User: How can a binder cover the greasy side chains on a set of helices while accommodating the charged ones around them? My target is troponin C, skeletal muscle-like, from Gastropoda, and I start from a 69-residue minibinder.

Target: MALMQIDIEAEKKFKEIFRILDINTVGYIKNDELAAVIDRMKEEVGMKDEEVKQLVDDIDKNKDQKIQFNEFYKFMSETEDKETEEKLEQL

Starting binder: PFEELKRALENLEEAIRNGSSRREILRALREFKRALFKTVREVDSEEDEELLKYFIIYYMYYKRIVNSQ

Structure prediction before any mutation:
């Protein structure tokens, strides 16, 4: 229960950020819209154009050129932790 | 609210730049994620939310790089 409530509060804040990125307030972000946001920041981060597109496409698991919030949040929450845990078990 | 997050990012970048062990880099990435989620819950202004976007992009980028190793 405490873990769910912590996730809910973090999820709520990410939902607010997602809405800022979702300029049209339709409940999803088009792949090219998210890529445009990242493109404004890419030089500071050091990303190439193809890396921006690949990152955005990786989030869009349905490949429908739309990123819903649950896909965004799952990508942000799903981590190397699962892979790390498997590696630690093999040690 | 961004001091811990900025330091966690700097630590991750230093670990990657210095060629630290994979275990150390993953630890730094996990700390960066933890600081990010903490900061997300603490920010309460549009200016801070705009700055938070940069750290979200940094996390997405470095997560992808680390997973490719």
């Amino acid at each position: 229960m405490a873990l769910m409530q912590i996730d809910i509060e973090a999820e709520k804040k990410f939902k607010e950020i997602f809405r800022i990125l979702d300029i049209n307030t339709v409940g999803y972000i088009k792949n090219d819209e998210l890529a445009a946001v990242i493109d404004r920041m890419k030089e500071e981060v050091g990303m190439k154009d193809e890396e921006v597109k690949q990152l955005v496409d990786d989030i869009d698991k349905n490949k429908d050129q739309k990123i819903q919030f649950n896909e965004f949040y799952k990508f942000m929450s799903e981590t190397e932790d699962k892979e790390t845990e498997e590696k630690l078990e093999q040690l | 609210p961004f001091e811990e997050l900025k330091r966690a990012l700097e630590n991750l970048e230093e670990a990657i730049r210095n060629g630290s062990s994979r275990r150390e880099i993953l630890r730094a990435l996990r700390e960066f994620k933890r600081a990010l989620f903490k900061t997300v819950r603490e920010v309460d202004s549009e200016e801070d939310e705009e700055l938070l976007k940069y750290f979200i992009i940094y996390y997405m980028y470095y997560k992808r790089i680390v997973n490719s190793q």

Model: Burying hydrocarbon usually pays, while burying an unpaired charge costs. Every structure and binding outcome here comes from computation, not from measurement.

User: The first step changes F to L at position 37 and V to I at position 40, in binder helix 2. F37 touches target A10 and F14, and V40 target K13 and F14. Is the binder better or worse?

Model: Neither; it is predicted to stay comparable. L37 meets target K13 and F14, and I40 target E16 and I17, as the pose shifts, apparently trading equivalent contacts. The start remains the working design.

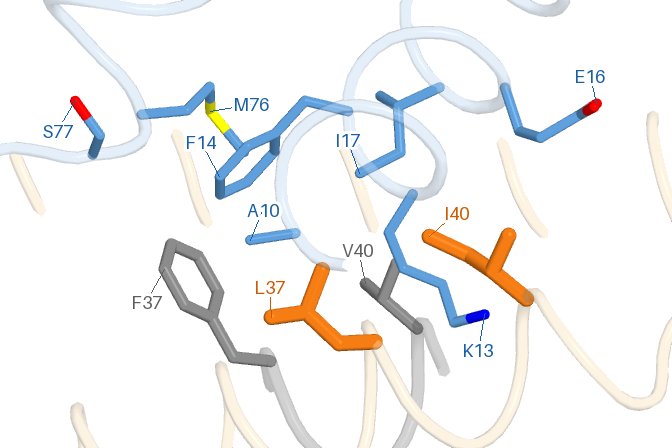
F to L at position 37 and V to I at position 40, old side chains gray and new orange, with target K13, F14 and I17 in blue. Here and below, any dashes link polar atoms that lie close in one sampled model; some don't hold up in repeat predictions, and the text doesn't count them.

User: In helix 3, Y54 rests on target M41, while K63 hydrogen-bonds to the backbone of target F75 and E78. Do Y to L at position 54 and K to Y at position 63 favour complex formation?

Model: Predicted formation is unaffected. L54 touches target M41 and E44, and Y63 lies against target F75 without those bonds, so packing may compensate.

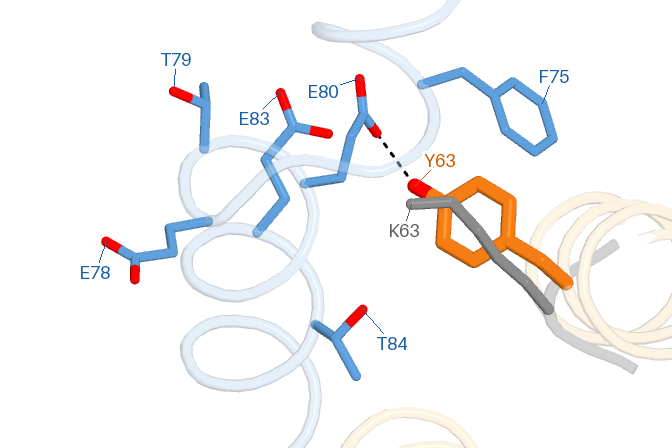
K to Y at position 63, with target F75 and E78.

User: L26 touches target E80. How do L to M at position 26 and K to M at position 63 alter recognition?

Model: Modelled recognition is unchanged. The methionines keep contact with target E80 and F75 respectively, again suggesting that the lysine's bonds are replaceable.

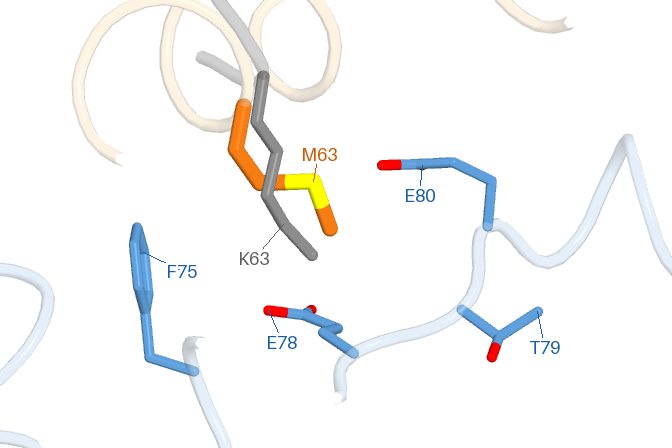
K to M at position 63, with target F75 and E78.

User: R22 sits near the like-charged target K87, while R64 touches target Q54 and L55, hydrogen-bonding to the former. What do R to E at position 22 and R to L at position 64 do to binding?

Model: Predicted binding is unchanged. E22 has no steady partner, and L64 keeps only the packing. Relieved repulsion might offset the lost bond.

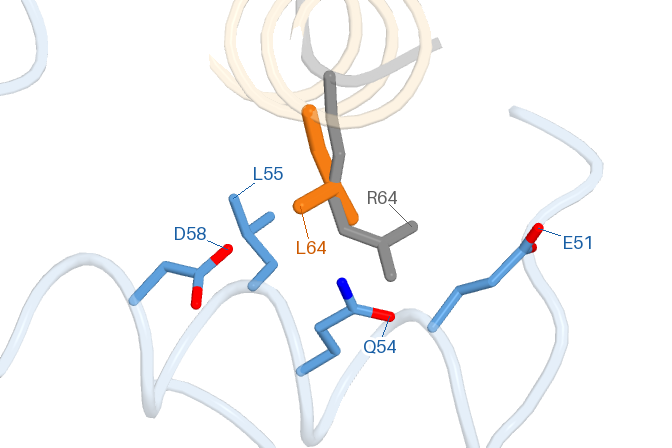
R to L at position 64, with target Q54 and L55.

User: Loop residue V43 bonds through its backbone to target K13, and E46 has no steady contact. Do V to A at position 43 and E to R at position 46 make a better or worse binder?

Model: A better one, as predicted, and both enter the working design. A43 keeps the bond, and R46 reaches target I20. Positive charge may also suit this acidic target, though neither change is tested alone.

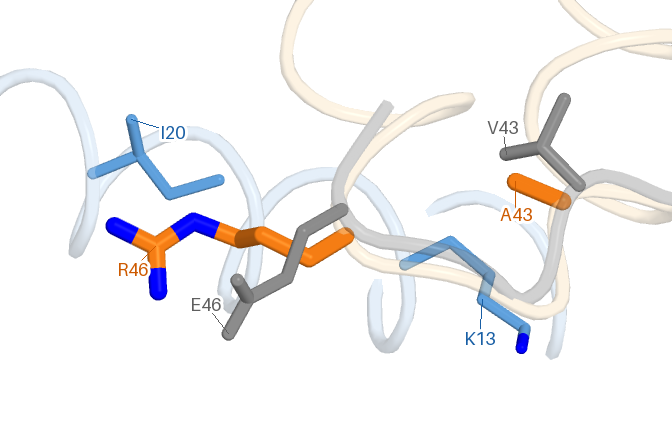
V to A at position 43 and E to R at position 46, with target K13 and I20.

User: R30 grazes target E80, while E49 lies on target I17 and I20, near E16. Is complex formation favoured by R to Y at position 30 and E to W at position 49?

Model: Computed formation is unaffected. Y30 meets target L88 and W49 covers target E16, I17 and I20, but binder R46 leaves that last residue, perhaps cancelling any gain.

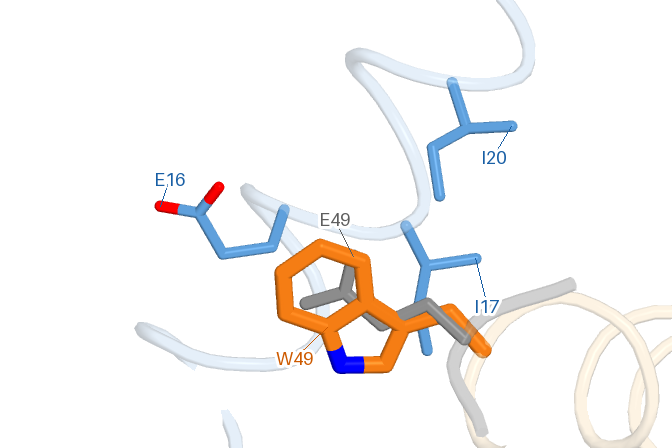
E to W at position 49, with target E16, I17 and I20.

User: R64 now also forms a salt bridge with target D58. How does R to F at position 64 alter recognition?

Model: Predicted recognition stays level. The ring lies against target E51, Q54 and L55, plausibly substituting packing for polar bonds.

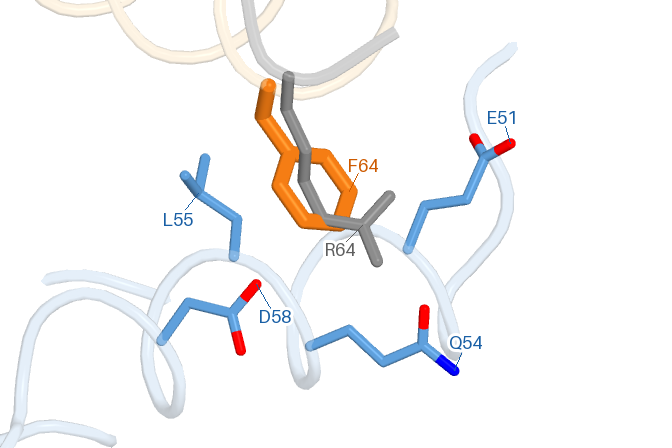
R to F at position 64, with target E51, Q54, L55 and D58.

User: L52, in helix 3, touches target I17. What consequence does L to Q at position 52 have?

Model: Predicted binding becomes weaker, and no reliable pose emerges. A polar amide probably suits this greasy spot poorly, so leucine stays.

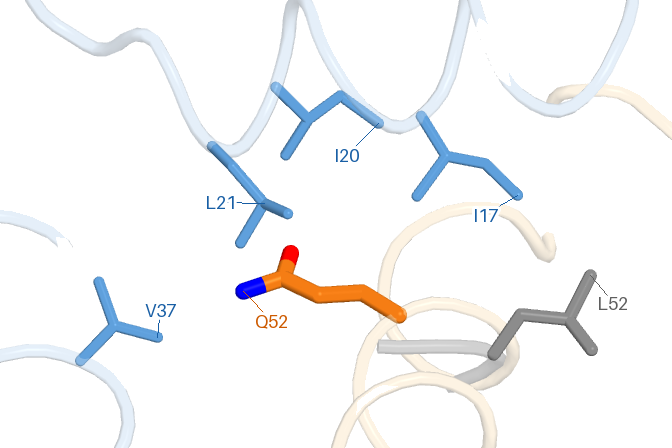
L to Q at position 52, overlaid on the earlier pose, with target I17 and L21.

User: K33, in helix 2, bonds to the backbone of target S77 and E78 and pairs with target E80. Is the binder better or worse with K to R at position 33?

Model: Neither, by prediction. R33 bonds to the backbone of target M76 and S77 without the salt bridge, so either long cation seems to serve.

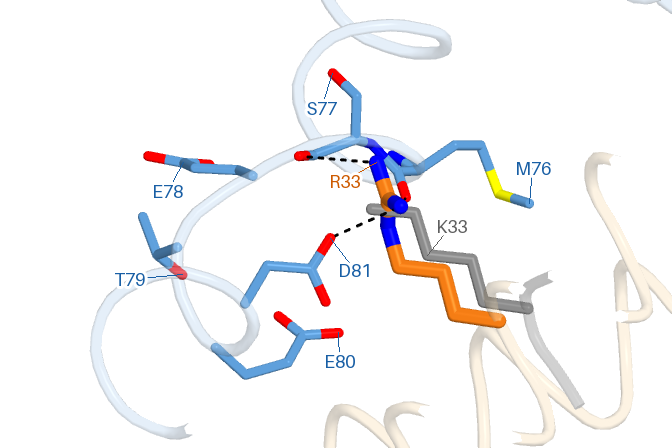
K to R at position 33, with target M76, S77 and E80.

User: Returning to L52 on target I17, and R64 on target Q54, L55 and D58, do L to Y at position 52 and R to P at position 64 favour complex formation?

Model: It is predicted to be strongly disfavoured, with no trustworthy pose. Tyrosine may crowd the interface and proline may disrupt helix 3, but their effects cannot be separated.

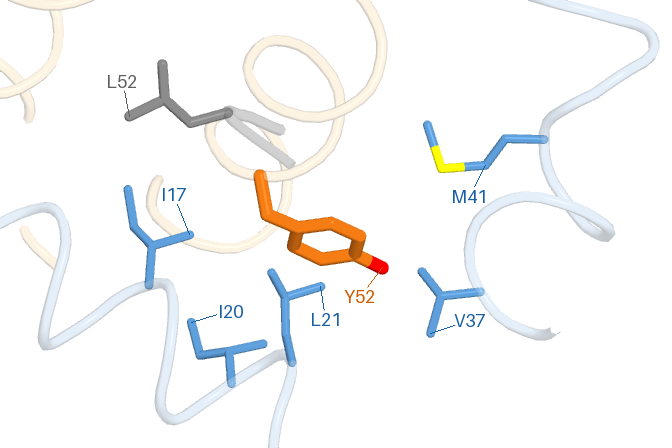
L to Y at position 52, overlaid on the earlier pose, with target I17 and L21.

User: K63 still bonds to target F75 and E78, and R64 to target Q54 and D58. How do K to L at position 63 and R to K at position 64 alter recognition?

Model: Modelled recognition worsens. Packing and the salt bridge survive, but the hydrogen bonds to target F75, E78 and Q54 disappear. Each position tolerates such loss in other steps, so losing both sets together may be the cost.

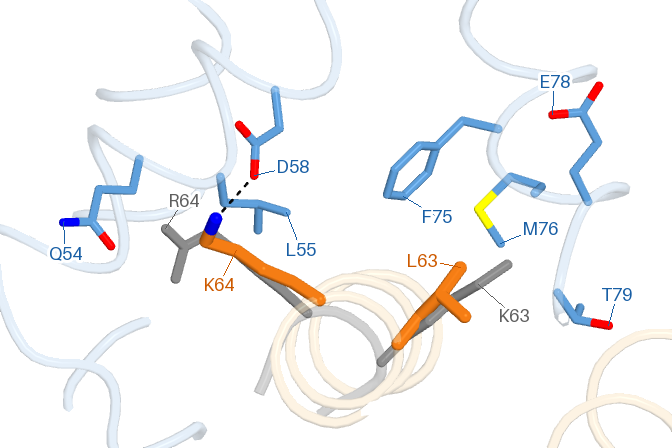
K to L at position 63 and R to K at position 64, with target Q54, D58 and F75.

User: K53, in helix 3, lies against target I20 and L21. What does K to I at position 53 do to binding?

Model: Predicted binding becomes much stronger, and the working design takes the change. I53 contacts target I17 as well as I20 and L21. A branched hydrocarbon likely fits this oily patch without the cost of stripping water from a charge.

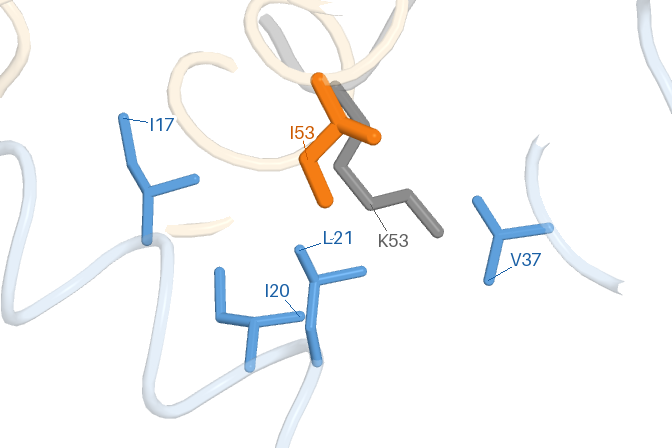
K to I at position 53, with target I17, I20 and L21.

User: Loop residue D44 brushes target K13, and E50 now touches target I20. Do D to N at position 44 and E to D at position 50 give a better or worse binder?

Model: A comparable one is expected. N44 has no steady contact and D50 scarcely reaches target I20, suggesting these contacts matter little.

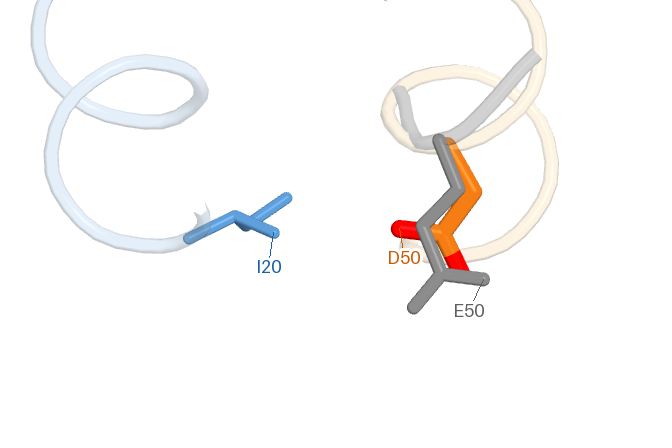
E to D at position 50, with target I20.

User: K33 now engages target S77 and E80. Does K to R at position 33 favour complex formation in this setting?

Model: Predicted formation is again unaffected. R33 keeps the backbone bond to target S77 and loses the salt bridge, which appears dispensable.

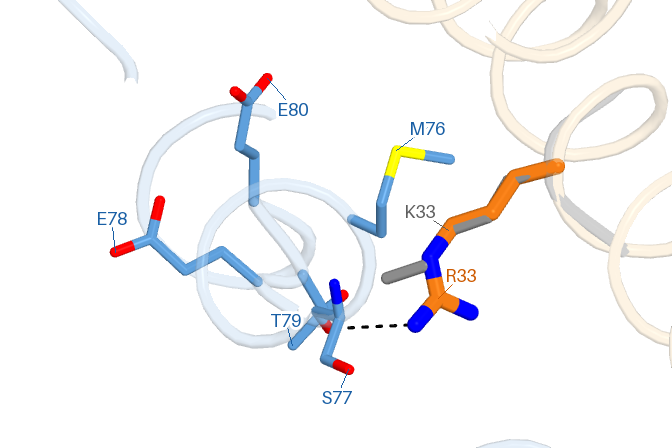
K to R at position 33, with target S77 and E80.

User: L29 touches target E80, and E49 touches target I17 near E16. How do L to F at position 29 and E to L at position 49 alter recognition?

Model: Computed recognition improves, and both carry forward. F29 only grazes target E80, while L49 covers target E16, I17 and I20. Replacing a repelled charge with hydrocarbon may help, but the earlier pair containing W49 brings no gain, and neither change is isolated.

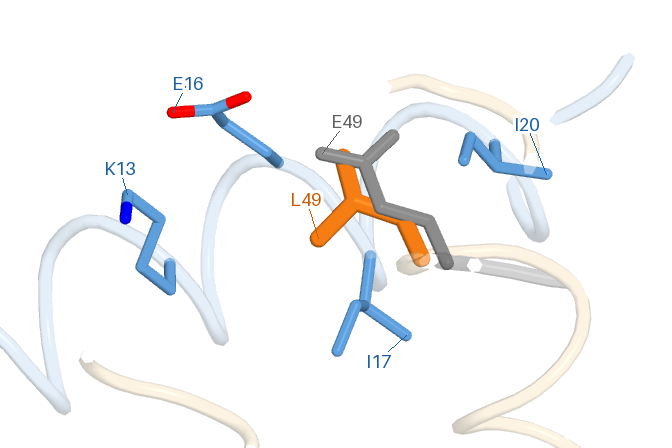
E to L at position 49, with target E16, I17 and I20.

User: I56 nestles among target F14, I17 and M76. What consequence does I to Y at position 56 have?

Model: Predicted binding weakens, so isoleucine stays. Y56 gains packing and a backbone hydrogen bond with target F72 but loses target I17. The bulky polar ring probably fits less well.

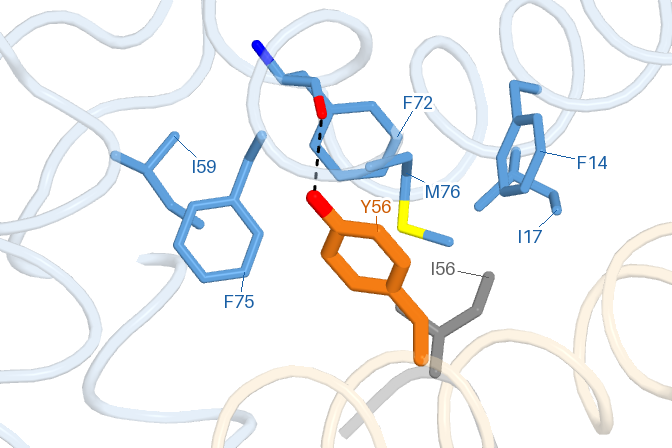
I to Y at position 56, with target F14, I17, F72 and M76.

User: Y54 touches target M41 and hydrogen-bonds to target E44, while I65 has no steady contact. Is the binder better or worse with Y to R at position 54 and I to Y at position 65?

Model: Better, by prediction, and both are kept. R54 stays against target M41 and forms a salt bridge with target E44, while Y65 finds no steady partner. The charge pair is a plausible reason, though an indirect effect of Y65 remains possible.

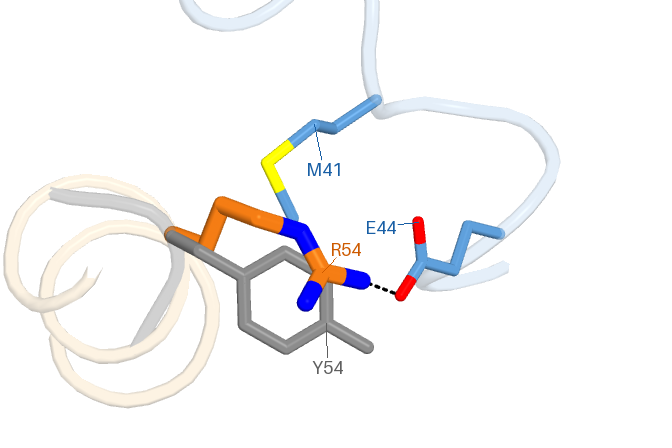
Y to R at position 54, with target M41 and E44.

User: Which design is best overall?

Model: The working design, now carrying F29, A43, R46, L49, I53, R54 and Y65. It is predicted to bind far better than the start, with a confidently modelled interface.

Final binder: PFEELKRALENLEEAIRNGSSRREILRAFREFKRALFKTVREADSREDLELLIRFIIYYMYYKRYVNSQ

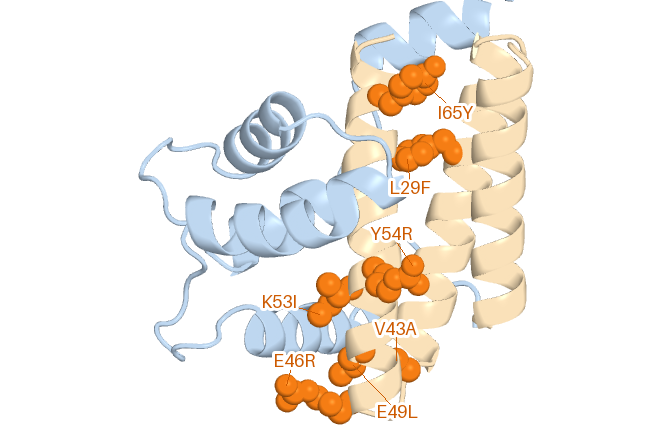
The final complex, target pale blue and binder pale orange, with side chains that differ from the start as orange spheres.

User: What does this target want from a binder?

Model: The predictions favour a continuous hydrophobic face on helix 3. Binder L49, L52 and I53 cover the patch around target I17, with isoleucine at 53 the clearest single gain. Binder I56, I57 and M60 extend that face across target F14, I38, M41 and M76, helped by F37 and V40 from helix 2.

Around the rim, they favour long positive side chains: binder R54 by target E44, binder R64 by target D58, and binder K33 and K63 by the target's E78 to E80 loop, although several tolerate replacement. They argue against a polar residue at binder position 52, tyrosine at 56, tyrosine at 52 combined with proline at 64, and giving up the hydrogen bonds at 63 and 64 together.